# Nanobody mutations against a MoaD family protein

Target, a MoaD family protein from Eubacteriales Family XIII. Incertae Sedis: MKIKYFAYYRQDTGRKSEELDLAPLTVLELLRYLGQRYGKRFSDRILYRGGEDINHQVIVLLNGRNIDFLQGNETIVQREDEVLLFPRIAGG

Starting nanobody (both chains are numbered sequentially): EVQLVESGGGQVETGGSLRLSCQASGSTLSIDDEAWFRQRPGKEREFVATIDSDEIYITYGSSVKGRFTISRDNAKSTVYLQMNSLKPEDTAVYYCYADWPYPYSWGQGTQVTVSS

Backbone model:
Amino acid sequence: MKIKYFAYYRQDTGRKSEELDLAPLTVLELLRYLGQRYGKRFSDRILYRGGEDINHQVIVLLNGRNIDFLQGNETIVQREDEVLLFPRIAGG
Amino acid sequence: EVQLVESGGGQVETGGSLRLSCQASGSTLSIDDEAWFRQRPGKEREFVATIDSDEIYITYGSSVKGRFTISRDNAKSTVYLQMNSLKPEDTAVYYCYADWPYPYSWGQGTQVTVSS
Repeated sequence: MKIKYFAYYRQDTGRKSEELDLAPLTVLELLRYLGQRYGKRFSDRILYRGGEDINHQVIVLLNGRNIDFLQGNETIVQREDEVLLFPRIAGG
Repeated sequence: EVQLVESGGGQVETGGSLRLSCQASGSTLSIDDEAWFRQRPGKEREFVATIDSDEIYITYGSSVKGRFTISRDNAKSTVYLQMNSLKPEDTAVYYCYADWPYPYSWGQGTQVTVSS
């Protein structure tokens, strides 16, 4: 699966994108994995309540579709999927 | 600081085409990724397309894939959105977005109206 990072998420991870060889998992499980991988600052931006929920400030797109129109946290990410992480819109 | 100005919006009939432009000014050497978002009436802003500085990583929103093409001209500090086979549901304010390095910037938006 391919992950793309935008805005502050690029600084937190030090990456524009990465390819992960993970078995299919939920979006929530994926974000927990990424939070452990990149540390507390990133984890706090993308997760809420110690990783029990996705932070409302992150927009998660699965193959270009917001997971809010899918199954939310429980949306399944497949091996060939692309996940984009954007911060919720802020004015300049 | 980067300022973004969108242009090229307007009214077009279903099946028509438009090309949006986003001209960047200021500290443009700091721009890495650029993207287009849109806000349809009564909806939150939604993702349309993104392109990286090397033009290698291009991603489209599922509702526009195959119809829209994002491109950029780094020498002119300009990003484009070619919109083909337009539909009434493409009616929205289209916003340019520039990212990395911090801070990120938004344009003021340009209106696209697709009539049936």

All structures and binding changes here come from computer prediction, not laboratory measurement.

## Y57W

Binder Y57, in CDR2, has no reliable contacts because the starting design cannot be placed confidently. What does tryptophan do here?

Prediction: The candidate is expected to be a stronger binder and becomes the working design. W57 lies against target K2, K4, S17 and E82, hydrogen-bonding to E82. Its broad ring probably anchors CDR2 on these strands.

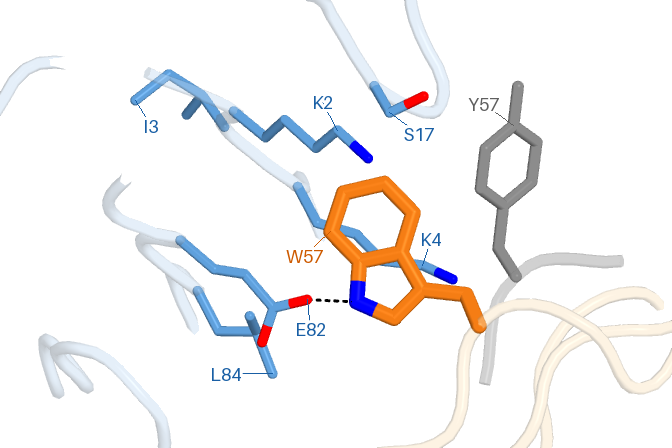
Y57W near target K2, K4, S17 and E82, with the old side chain gray, the new one orange and target residues blue. Only one of the repeated predictions is pictured each time, with dashes for its possible hydrogen bonds; the text counts only contacts that most of the models share.

## D52R and T59I

In CDR2, binder D52 grazes target K4 and K16, while binder T59 hydrogen-bonds to target E82 and touches L84. How do arginine and isoleucine fare together?

Prediction: The pair is computed to be unfavorable and is dropped. The binder's placement becomes uncertain. Arginine may repel the lysines, and isoleucine lacks threonine's hydroxyl, but the effects cannot be separated.

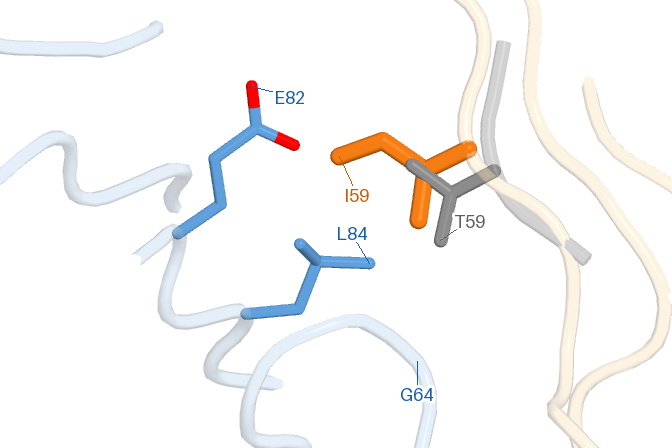
T59I with target G64, E82 and L84.

## Y102G

Binder Y102, in CDR3, only brushes target Q11. Does removing its side chain matter?

Prediction: The mutation is predicted to be neutral and is not kept. G102 also brushes Q11, though binder D32 stops packing against target R10. The ring apparently contributes little in this pose.

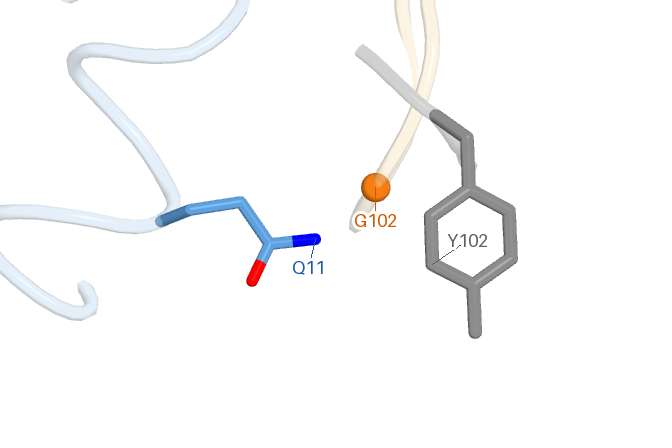
Y102G beside target Q11.

## D52N

Binder D52 lightly contacts target K4 and K16. What happens with uncharged asparagine?

Prediction: Binding is predicted to diminish, so D52 stays. No dependable pose emerges. Since the side chains are similar in size, the negative charge probably matters near these lysines.

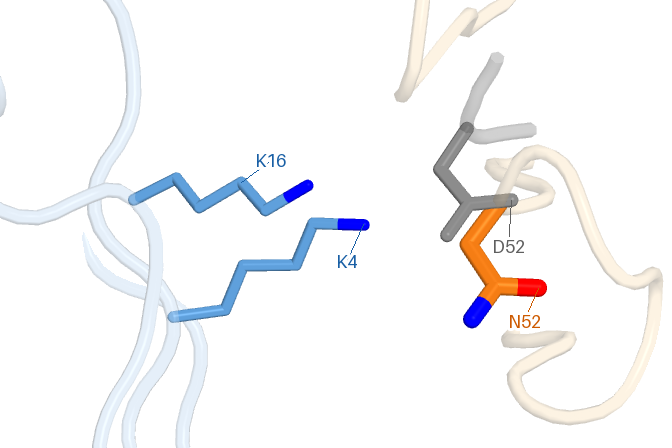
D52N with target K4 and K16.

## D99E

Binder D99, in CDR3, hydrogen-bonds to the target's A7 backbone and both packs and forms a salt bridge with R10. What does a longer acid do?

Prediction: D99E is predicted to stabilize the complex and joins the working design. E99 keeps these interactions and reaches target F6, perhaps through its extra methylene. Binder Y102 gains a hydrogen bond to target Q11, while binder Y97 loses one to the target's A7 backbone.

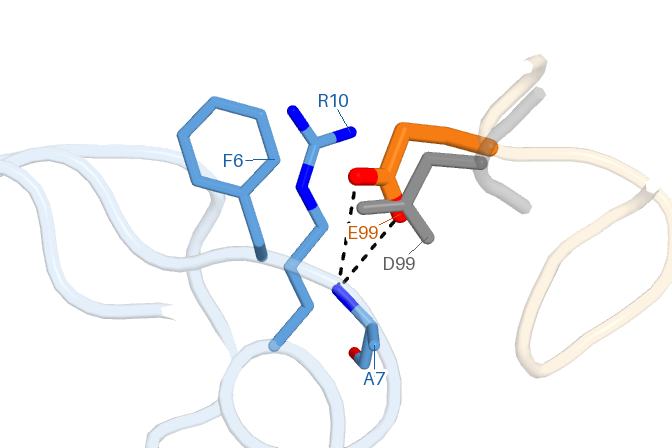
D99E with target F6, A7 and R10.

## D33F

Binder D33, in CDR1, forms salt bridges with target K4, R10 and K16 and rests against R10. How does phenylalanine compare?

Prediction: This candidate is expected to be a much weaker binder and is discarded. F33 packs against target F6 and R10, but that probably cannot replace charge pairing with this basic patch.

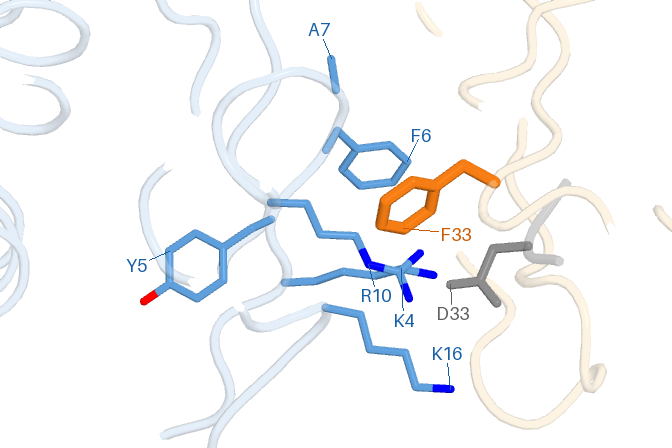
D33F with target K4, F6, R10 and K16.

## Y97Q

Binder Y97, in CDR3, rests on target F6. What follows from substituting glutamine?

Prediction: The mutation is predicted to be strongly deleterious, so Y97 remains. The model no longer settles on a pose, suggesting that a flexible amide covers F6 poorly.

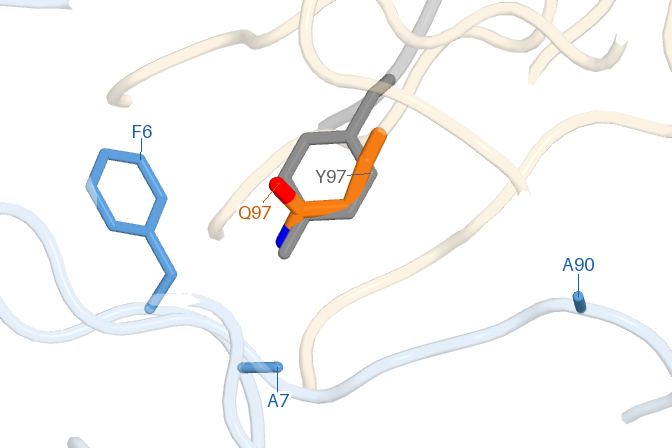
Y97Q near target F6, A7 and A90.

## Y97S

Binder Y97 again starts against target F6. How does little serine fare?

Prediction: Y97S is computed to be highly unfavorable and is set aside. Placement is again unreliable. Serine retains a hydroxyl, so the aromatic ring seems to be what both replacements lack.

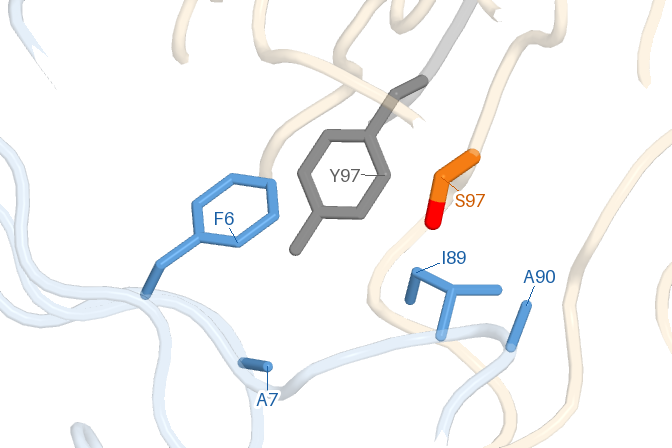
Y97S near target F6, A7, I89 and A90.

## Y102Q

Binder Y102 now packs against target Y8 and Q11 and hydrogen-bonds to Q11. What is the effect of glutamine?

Prediction: It is predicted to destabilize the complex and is not adopted. Q102 makes no lasting target contact, and binder P103 leaves target Y8. Now that position 102 is engaged, its ring appears useful.

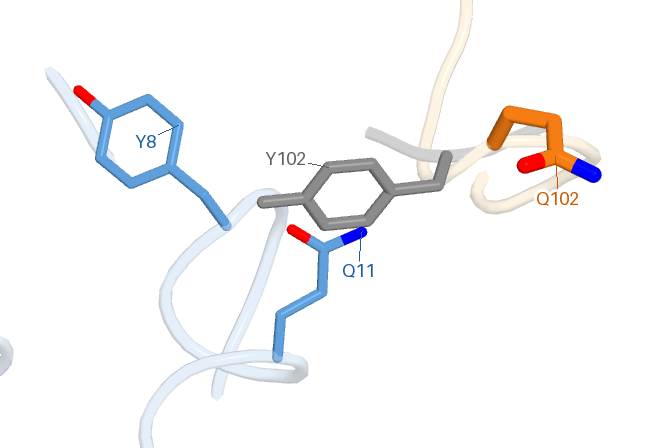
Y102Q with target Y8 and Q11.

## Y97W and E99D

Binder Y97 touches target F6, while binder E99 engages target F6, R10 and the A7 backbone. What happens with tryptophan at 97 and aspartate back at 99?

Prediction: Together they are predicted to boost binding, and both enter the working design. W97 spans target F6, F86 and I89, while D99 preserves the glutamate's contacts. Wider hydrophobic coverage is a plausible reason, although neither mutation is tested alone in this background.

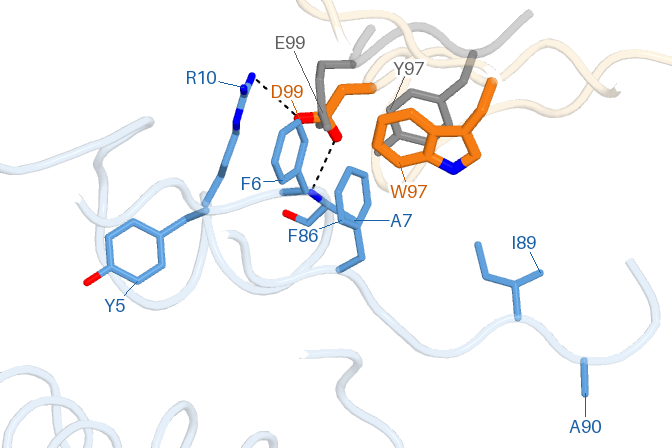
Y97W and E99D with target F6, A7, R10, F86 and I89.

## P101D

Binder P101, in CDR3, has no persistent target contact. How does aspartate affect the complex?

Prediction: Marked destabilization is predicted, and P101 is retained. D101 makes a backbone hydrogen bond to target Q11, but binder D32 and D33 lose their salt bridges to target R10. Proline may hold the loop in a shape that suits the wider interface.

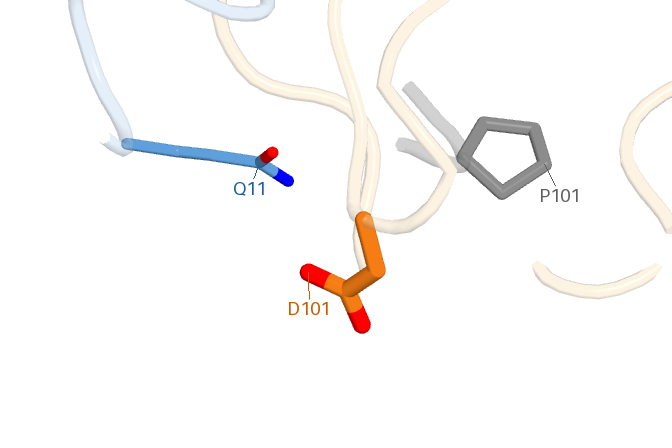
P101D beside target Q11.

## Y104F

Binder Y104, in CDR3, sits against target A7, Y8 and P87. Does its hydroxyl matter?

Prediction: Y104F is predicted to diminish binding sharply and is rejected. F104 keeps A7 and P87 but loses Y8, and binder D99 loses its hydrogen bond to the target's A7 backbone. The hydroxyl may help position the loop, though the contacts do not show how.

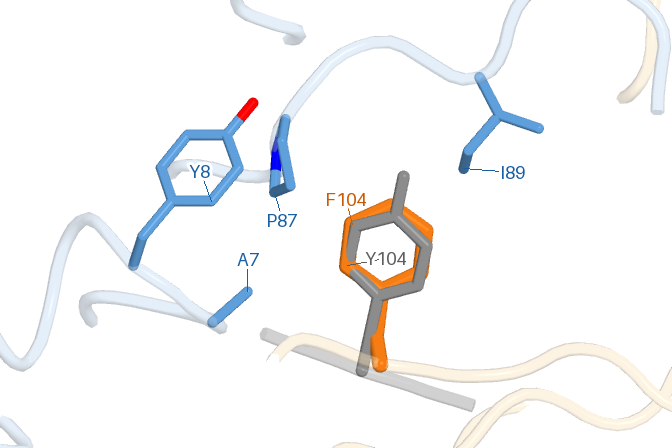
Y104F with target A7, Y8 and P87.

## Y102G in the current working design

Binder Y102 packs on target Y8 and Q11, with a hydrogen bond to Q11. What does glycine do in this setting?

Prediction: This time a far weaker binder is expected, so Y102 stays. G102 has no steady hold on the target. The earlier tolerance probably reflects a pose in which the tyrosine had little contact to lose.

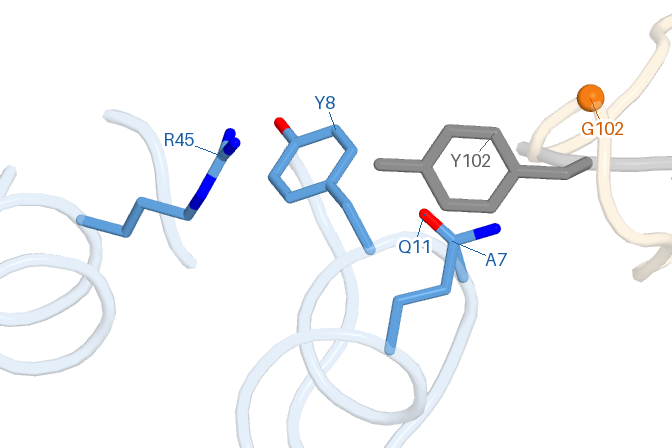
Y102G with target A7, Y8, Q11 and R45.

## S53D

Binder S53, in CDR2, makes no consistent target contact. What comes of adding an acid here?

Prediction: The mutation is predicted to be deleterious and is left out. D53 forms a salt bridge with target K16, while binder D33 loses contact with target F6. The new pairing may not repay the cost of crowding acids together.

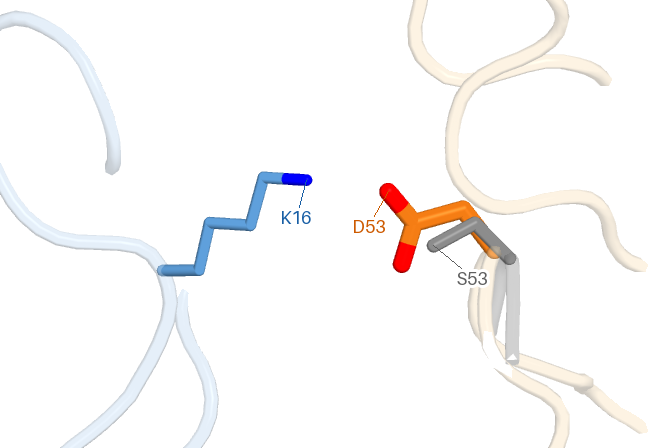
S53D beside target K16.

## Y102F

Binder Y102 leans on target Y8 and Q11 and hydrogen-bonds to Q11. How does phenylalanine compare?

Prediction: The change is computed to be neutral, and the working design keeps Y102. F102 preserves the packing without the hydrogen bond, which suggests that the ring does most of the work.

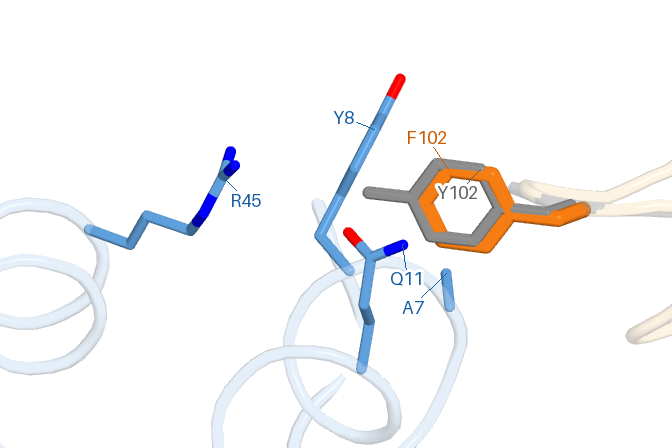
Y102F with target A7, Y8, Q11 and R45.

## Y104G

Binder Y104 contacts target A7, Y8 and P87. What happens without its side chain?

Prediction: Y104G is predicted to destabilize the complex severely and is dropped. No convincing pose remains. Given the phenylalanine result, this site seems to need the whole tyrosine.

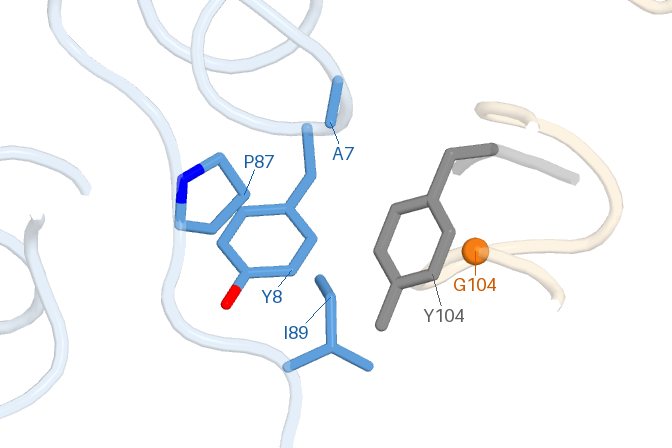
Y104G with target A7, Y8, P87 and I89.

## D52M

Binder D52 now just skims target K4. How does nonpolar methionine fare?

Prediction: The swap is computed to be very unfavorable, so D52 remains. M52 packs against target K4 and K16, but binder W97, D99 and Y104 lose target F86, F6 and P87, respectively. Every replacement tried here removes the acid, pointing to a role for its charge.

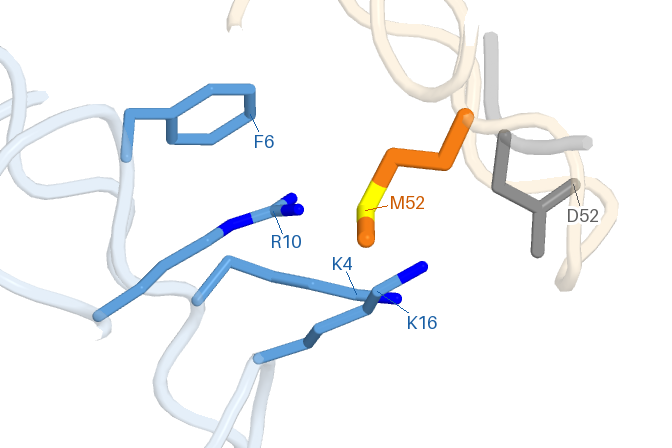
D52M with target K4, F6, R10 and K16.

## D32F

Binder D32, in CDR1, forms salt bridges with target R10 and K16. What does an aromatic ring do here?

Prediction: Binding is predicted to diminish greatly, and D32 is kept. F32 finds no stable target partner, and binder W57 loses its hydrogen bond to target E82. Lost charge pairing is the likely cause.

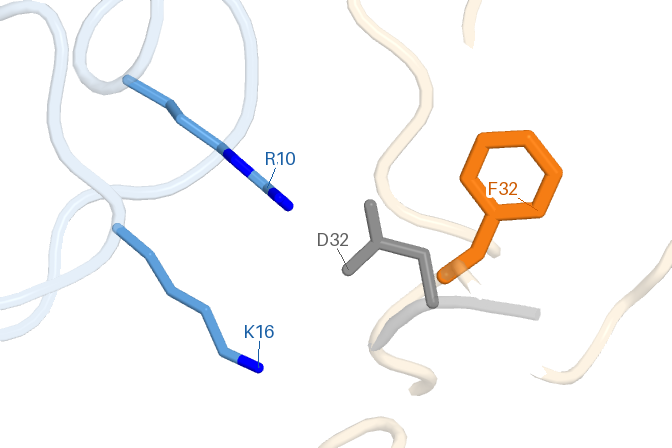
D32F with target R10 and K16.

## W57S

Binder W57 covers target K2, K4, S17 and E82 and hydrogen-bonds to E82. What is the effect of serine?

Prediction: A much weaker binder is expected, so W57 stays. S57 hydrogen-bonds to target K4, but the ring's packing disappears, as does binder D33's salt bridge to K4. This surface apparently needs broad coverage.

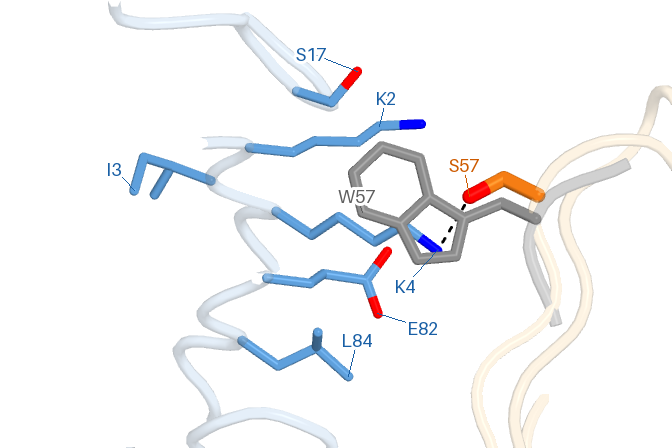
W57S with target K2, K4, S17 and E82.

## The final design

The best design overall carries Y57W and Y97W, with position 99 back at aspartate. It has a confidently modelled interface and is expected to bind far more strongly than the start.

Final sequence: EVQLVESGGGQVETGGSLRLSCQASGSTLSIDDEAWFRQRPGKEREFVATIDSDEIWITYGSSVKGRFTISRDNAKSTVYLQMNSLKPEDTAVYYCWADWPYPYSWGQGTQVTVSS

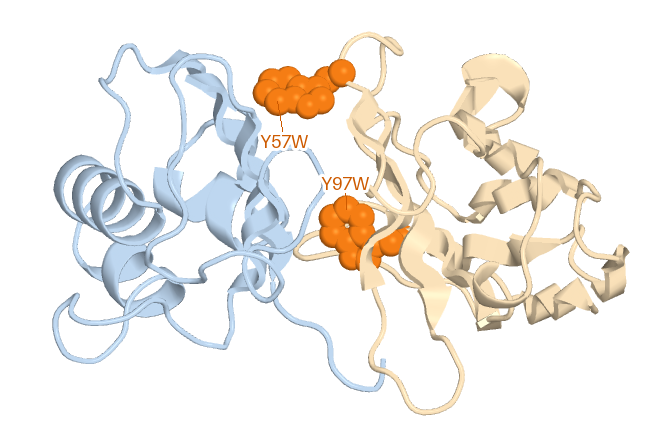
The final complex, with the target pale blue, the binder pale orange and side chains that differ from the start as orange spheres.

## What this target wants from a binder

The predictions favor large aromatic side chains. Binder W57 covers the target's strands around K2, K4 and E82, and binder W97 covers the hydrophobic patch of target F6, F86 and I89. Binder framework residues F37, F47 and W106 also touch that patch, although their importance is untested. Near target Y8, the binder does best with tyrosine at 104 and either tyrosine or phenylalanine at 102.

They also favor acids facing target K4, R10 and K16: aspartate at binder positions 32, 33 and 52, and aspartate or glutamate at 99, which also bonds to the target's A7 backbone. Binder P101 is worth keeping, probably for loop shape.

The predictions argue against removing these acids, swapping the engaged rings for small or polar side chains, or adding aspartate at binder positions 53 and 101. A new contact can come at the cost of existing ones, and a mutation tolerated in one working design may be costly in another.